Engineer: The target is the protein SlyX homolog from Vibrio vulnificus.

Target sequence: MTEKTIALLENRINDLECQVAFQEQTIEELNDALTQQQLLIAKMQDQMKYVVGKMKNMDSSNMVDPAKEPPPPHY

Starting minibinder: PSKKEERKARWIKFLDILEKMLKSGYGFQKNVGDLIAGIRFIEPKADESAMPAVNELMAAAEEIAAQGENPEKEKEQEKILVAGIEKLKAALA

Predicted starting complex, target first:
């Protein structure tokens, strides 16, 4: 191998290392965003369960047995 | 060994790679663009103590990128960016 060919291969390796480093940063950011979205969804599910319960109590024409909760509220 | 300290160590390694690419002599304008993109990952999470180094390096990189291909100034531009990278690494340490 010539010194010229080795230098070209080293540049390609460096470029690939740079691409991997960017991908690692993007994966970390996506993971953080996904975690925050999962927490928000859980909070929204809790709030929806509470609101649905309040709406059932406001429909006073027929009482529903409060010990029987409808499942599942969400996927 | 906090999550914050591990992230700073990864940033320093990331900056080392970007510096090596700038020094390679191949694709200088692309490497400047990659530096800008890399700083944008750091900027929203960096401590206030590092922000002067972040802002200084970003301003220099954006100015150099705006000039486009300029082979006559590449060695001067490389020196400016390498110095800025080393300053940022020191501020992150």

Analyst: Every structure and every effect on binding here is a computed prediction, not a measurement.

Engineer: In the first step, does the binder substitution M21→K lose or gain affinity relative to the start?

Analyst: It gains a little predicted affinity and becomes the running best. The starting design has no reliable placement on the target, so there are no methionine contacts to compare. The new lysine, in the binder's first helix, rests against target N14 and C18 and forms a salt bridge with target D15. Its long chain and positive tip plausibly suit this spot by offering both packing and a partner for the acid.

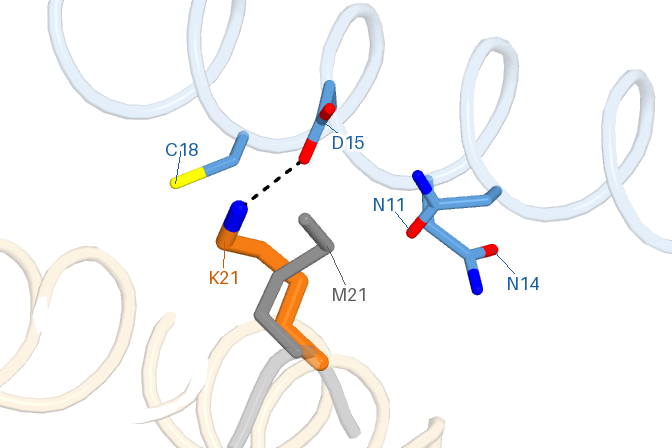
M21→K, with the old side chain in gray, the new one in orange, and target N11, N14, D15 and C18 in blue. Throughout, dashed lines are the polar contacts of just the one model drawn; the text follows the consensus of the predictions, so the two can differ.

Engineer: Up, down or flat: how does F41→N affect binding?

Analyst: Down, in the prediction, so F41 stays. From the binder's second helix, the phenylalanine lies against target F22, Q25 and E29. With asparagine, the binder has no dependable pose. A short polar side chain probably cannot replace the broad surface that the ring offers to those residues.

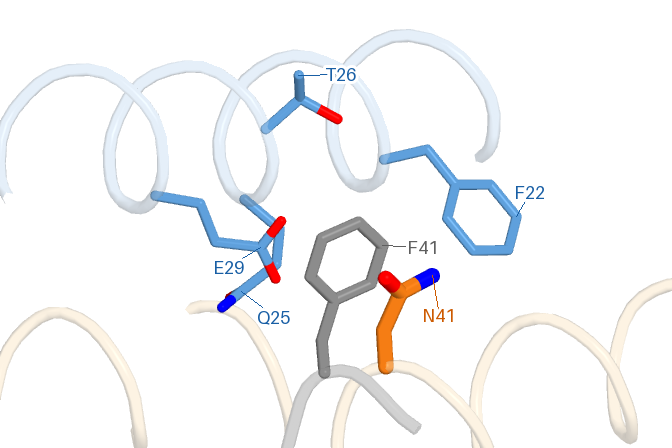
F41→N beside target F22, Q25, T26 and E29.

Engineer: Is K45→H bad news for binding?

Analyst: Yes, predicted binding suffers, and the lysine is kept. K45 sits in a binder loop and makes a salt bridge with target D32, whereas the histidine variant cannot be placed with confidence. Histidine is shorter and mostly uncharged at neutral pH, so it is likely a poor partner for the aspartate.

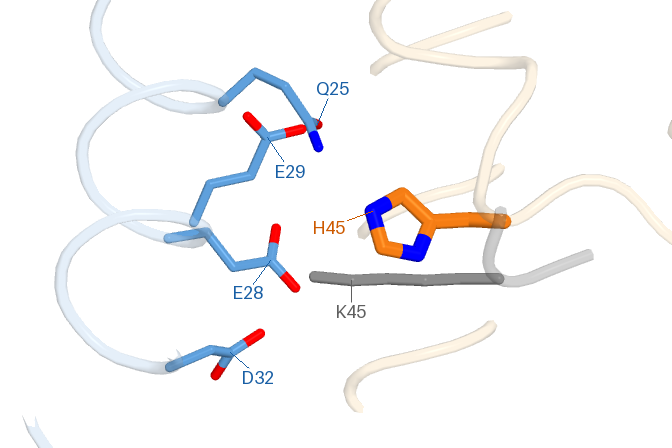
K45→H with target Q25, E28, E29 and D32.

Engineer: Should K20→T be considered a gain-of-binding variant?

Analyst: No, it is predicted to be about neutral, and the running best is unchanged. Binder K20, in the first helix, packs against target N14 and pairs with target E17. Threonine only grazes N14. Elsewhere, binder S24 gains a hydrogen bond to target N11, while binder K3 loses its salt bridge to target D32 and binder F14 its packing on target Q25. The design can apparently do without the E17 pairing here.

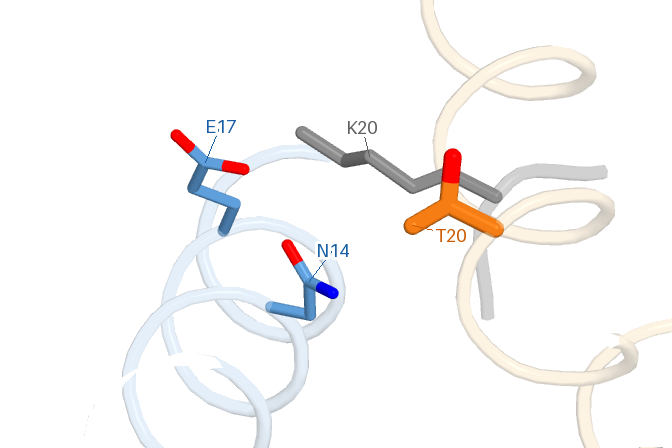
K20→T next to target N14 and E17.

Engineer: Is the binder improved by K20→R?

Analyst: It appears so, slightly, in the prediction, and R20 joins K21 in the running best. Arginine keeps the salt bridge with target E17 and makes a hydrogen bond to target N14, where lysine only packed. Its guanidinium group has several hydrogen-bond donors, which may help it serve both neighbours at once.

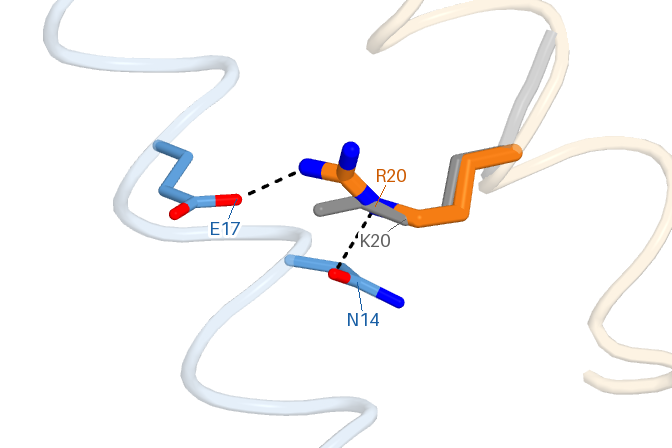
K20→R next to target N14 and E17.

Engineer: Does the A37→Q variant retain less affinity than the running best?

Analyst: No, its predicted affinity is about the same, and A37 stays. Either side chain at this second-helix position touches target F22. Binder R7 trades packing on target E28 for a salt bridge with target D32, and binder Y26 picks up target A7 and L8. Those shifts bring no clear net benefit.

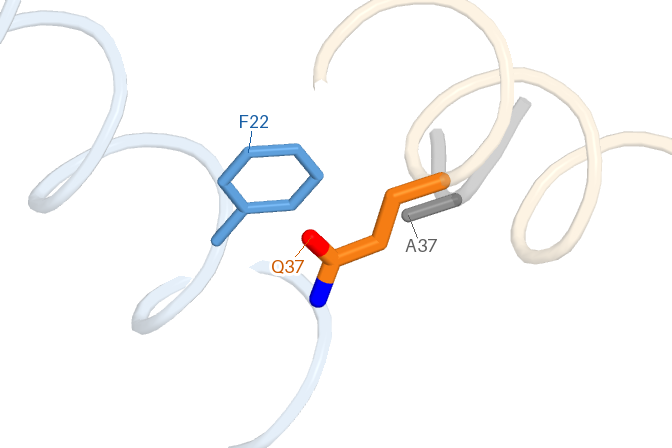
A37→Q alongside target F22.

Engineer: Does W11→H lose or gain affinity?

Analyst: Neither, as modelled, so it is not carried forward. Binder W11, in the first helix, makes a hydrogen bond to target Q25, and histidine does too. Both have a ring nitrogen that can donate such a bond, which may explain the tolerance. The variant also adds a salt bridge from binder R7 to target D32 and a hydrogen bond from binder S24 to target N11.

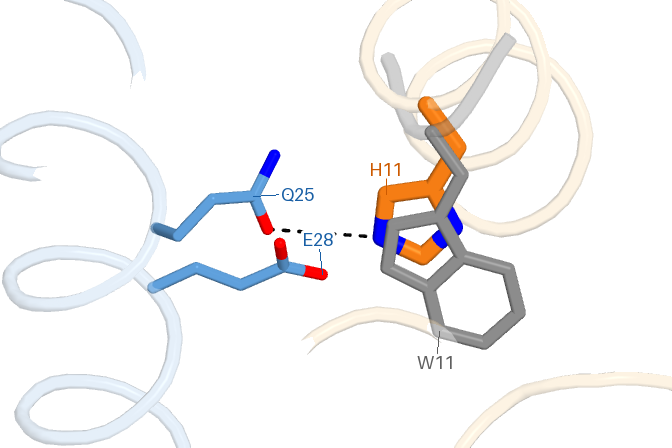
W11→H with target Q25 and E28.

Engineer: Does binding go up, go down or stay flat with K21→M?

Analyst: It is predicted to stay flat, and the running best keeps K21. Returning to methionine preserves packing on target N14 but gives up target C18 and the salt bridge with target D15. Meanwhile binder K30 pairs with D15 and binder L18 meets target F22, which may compensate. With R20 present, the small advantage that lysine shows in the first step is no longer evident.

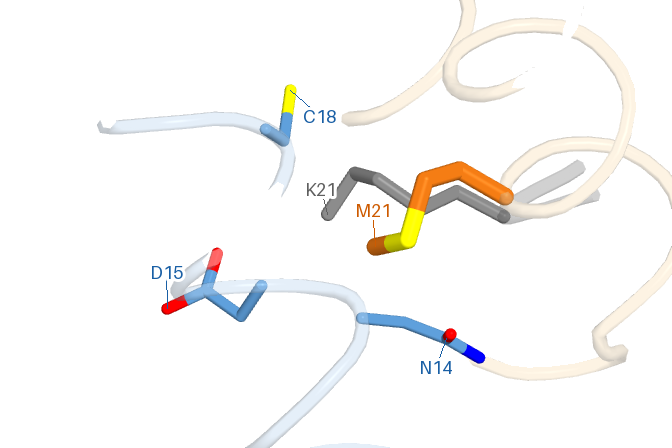
K21→M among target N14, D15 and C18.

Engineer: Is R20→L bad news for the interaction?

Analyst: Yes, computed binding suffers, so R20 remains. Leucine can supply neither arginine's hydrogen bond to target N14 nor its salt bridge with target E17, and the variant has no well-defined pose. Since threonine is tolerated in the earlier step, lost charge is unlikely to be the whole reason. A wholly nonpolar group may fit badly beside these polar residues.

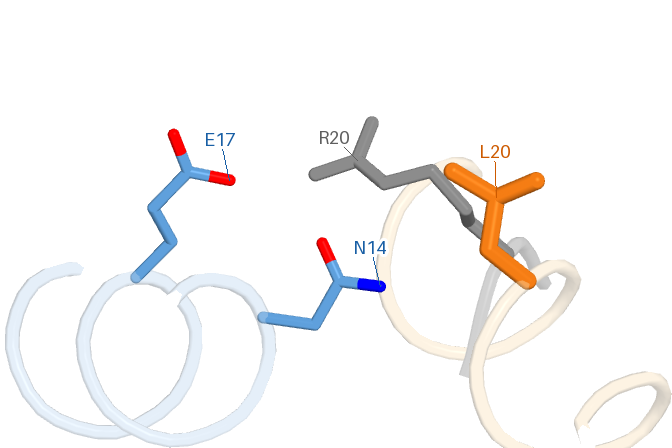
R20→L beside target N14 and E17.

Engineer: Does W11→L count as a gain-of-binding variant?

Analyst: No, it is expected to lose binding, and W11 stays. The tryptophan's hydrogen bond to target Q25 is one that a leucine side chain cannot make, and the binder's placement becomes uncertain. The missing donor, the missing flat ring or both could be responsible.

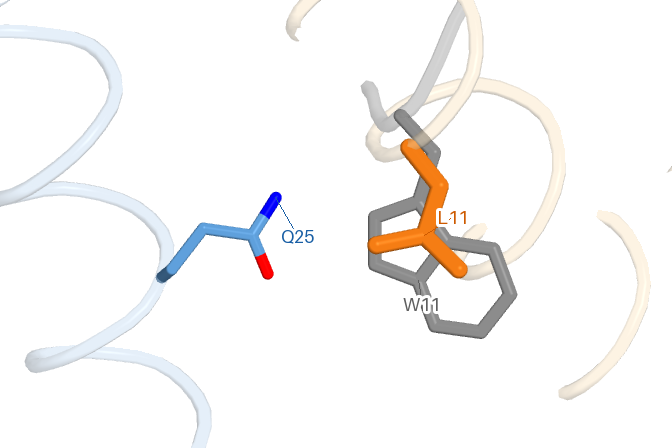
W11→L near target Q25.

Engineer: Does K45→N improve the binder?

Analyst: It appears not; predicted binding worsens, and the substitution is dropped. Asparagine replaces the loop lysine that pairs with target D32, and no trustworthy pose emerges. Together with the histidine result, this suggests that polarity alone is insufficient and that the position needs lysine's reach, its positive charge or both.

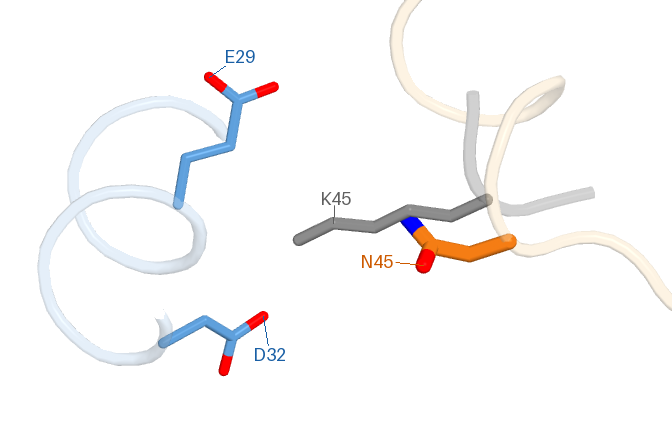
K45→N with target E29 and D32.

Engineer: Does R20→Y retain less affinity than the running best?

Analyst: Yes, far less in the prediction, so arginine stays. R20 engages target N14 and E17, while the tyrosine variant has no convincing bound arrangement. A bulky, rigid ring may be hard to accommodate at this polar site, in line with the leucine result. Without a reliable pose, contacts cannot explain why this loss is so large.

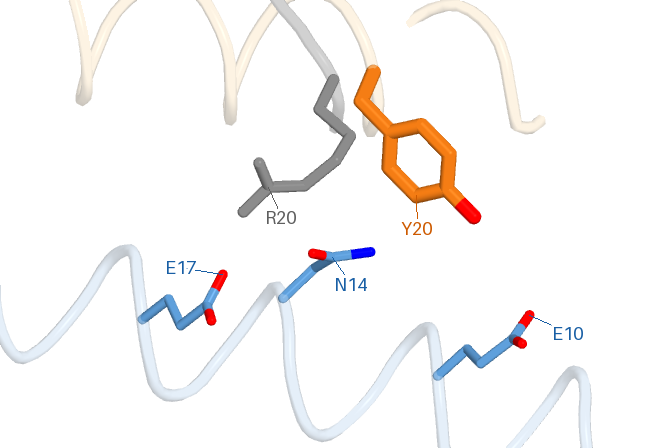
R20→Y with target E10, N14 and E17.

Engineer: Is affinity lost or gained with Y26→M?

Analyst: Neither, by the prediction, and Y26 is kept. This binder loop residue leans on target N11. Methionine holds that contact and also reaches target A7, while binder R10 gains packing on target E28. The aromatic ring seems dispensable, and the extra contacts bring no clear gain.

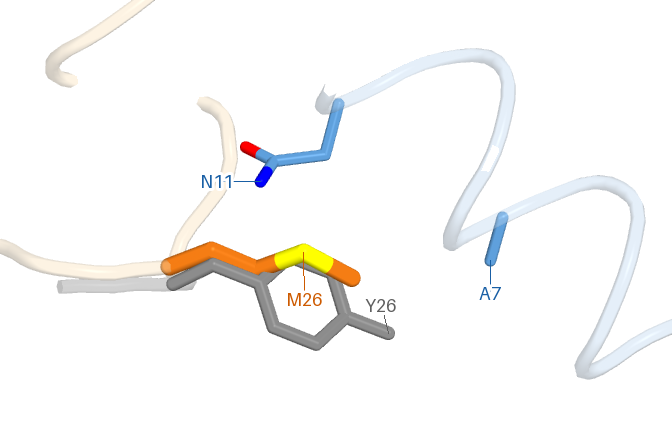
Y26→M beside target A7 and N11.

Engineer: Up, down or flat for F14→H?

Analyst: Flat, as computed, so the running best stands. Binder F14, in the first helix, sits against target A21, F22 and Q25. Histidine still packs against the first two and makes a hydrogen bond to Q25. Binder R10 also gains packing on target E24 and E28, and binder K13 a salt bridge with E24. The new interactions may simply offset the loss of a more hydrophobic ring.

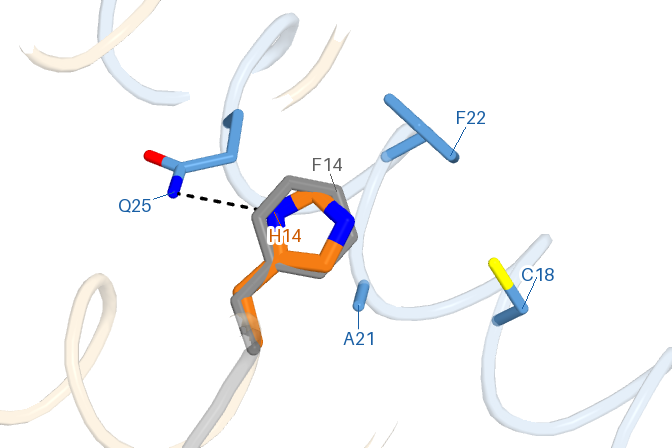
F14→H among target C18, A21, F22 and Q25.

Engineer: Is A37→R bad news for binding?

Analyst: No, the predicted news is neutral, and A37 remains. Arginine touches target F22, just as alanine and glutamine do, so a longer side chain seems to add little. Elsewhere, binder Y26 gains contact with target L8, and binder D34 comes close to target D15, a potentially unfavorable meeting of negative charges.

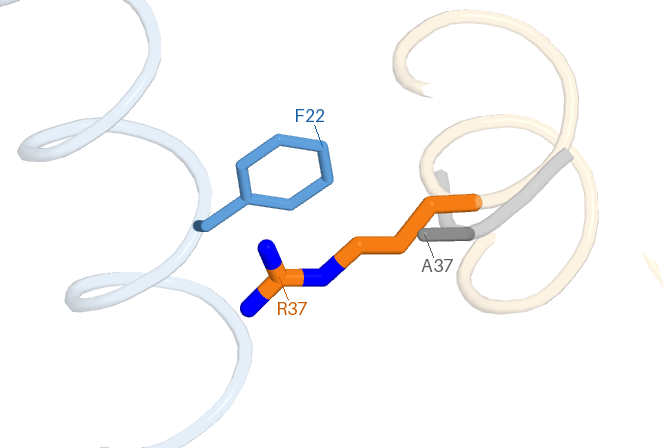
A37→R alongside target F22.

Engineer: Should W11→T be called a gain-of-binding variant?

Analyst: No, it loses predicted binding and is set aside. Where tryptophan bonds to target Q25, threonine makes no consistent contact with the target. Binder R7, F14 and D34 also lose their packing on target E28, Q25 and F22, respectively. In return, binder R7 pairs with target D32, binder R20 packs against target N14 and binder Y26 touches target A7. Threonine is polar but probably too short. Of the residues tried here, those with a nitrogen-bearing ring fare best.

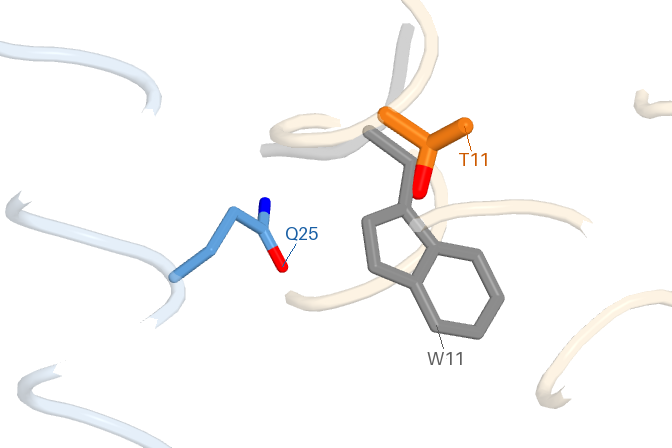
W11→T near target Q25.

Engineer: Is the binder improved by I17→M?

Analyst: It appears not; modelled binding worsens, and I17 stays. This first-helix isoleucine nestles against target E17 and C18, and with methionine the pose is no longer reliable. Both residues are hydrophobic, so shape is the likelier issue: a compact, branched side chain may fit better than a long, flexible one.

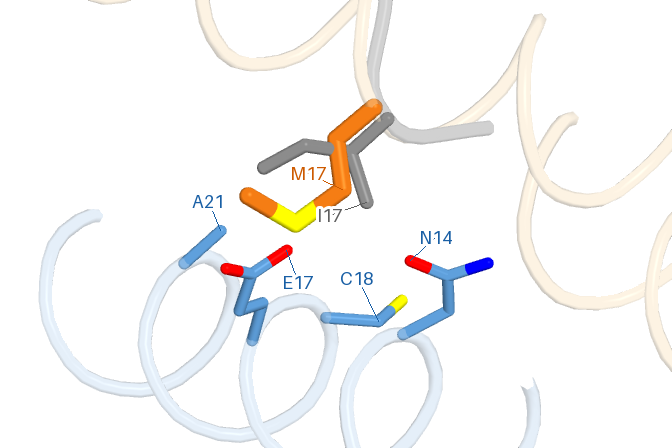
I17→M with target N14, E17, C18 and A21.

Engineer: Does F14→M retain less affinity than the running best?

Analyst: No, it is predicted to hold far more, and it becomes the running best. Methionine packs against target A21, F22 and Q25, the same residues as phenylalanine. Elsewhere, salt bridges appear from binder R7 to target D32 and from binder K30 to target D15, although binder D34 also approaches the like-charged D15. A flexible hydrophobic chain may let the helices settle together better than either ring does. The contacts alone do not explain the size of the gain, since each new bridge also appears in variants that bring no improvement.

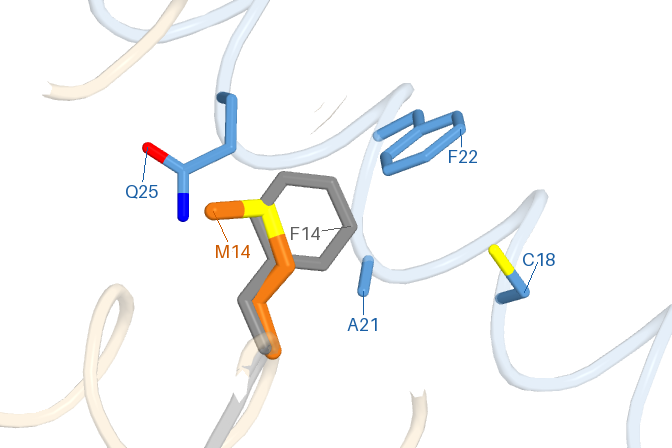
F14→M among target C18, A21, F22 and Q25.

Engineer: Which design is best overall?

Analyst: The one carrying F14→M + K20→R + M21→K. Its predicted binding is far better than the start's, with moderate confidence in the modelled interface.

Final sequence: PSKKEERKARWIKMLDILERKLKSGYGFQKNVGDLIAGIRFIEPKADESAMPAVNELMAAAEEIAAQGENPEKEKEQEKILVAGIEKLKAALA

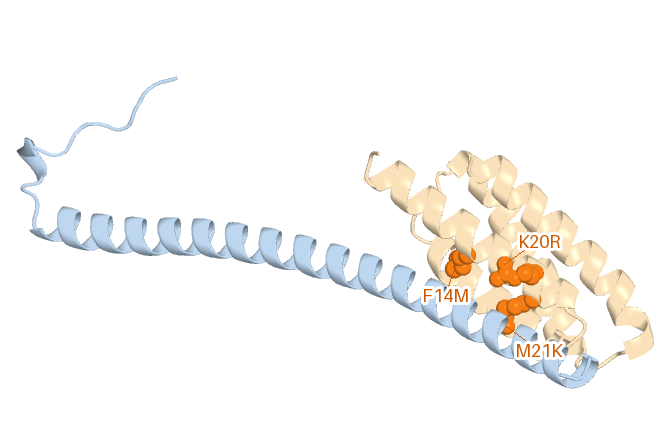
The whole final complex, with the target in pale blue, the binder in pale orange and the side chains of F14→M + K20→R + M21→K as orange spheres.

Engineer: What does this target want from a binder?

Analyst: The predictions favor hydrophobic packing along the middle of the target's helical site, flanked by positive charges. In the middle, that means flexible methionine at binder position 14 against target A21, F22 and Q25, branched isoleucine at 17 against target E17 and C18, and phenylalanine at 41 against target F22, Q25 and E29.

At one end, binder K45 pairs with target D32, and both replacements tried there fare worse. Binder K3, R7 and R10 add salt bridges to the target's E28 and D32 patch, though no substitution tests them. At the other end, arginine is slightly favored at binder position 20, facing target N14 and E17. Binder K21 and K30 meet target D15, with the benefit of K21 small and dependent on context. At binder position 11, the predictions favor tryptophan or histidine, although the bond to target Q25 is not among the final design's contacts. Binder positions 26 and 37 tolerate the alternatives tried.

The predictions argue against leucine and especially tyrosine at binder position 20, leucine or threonine at 11, methionine at 17, asparagine at 41, and shorter, uncharged side chains at 45.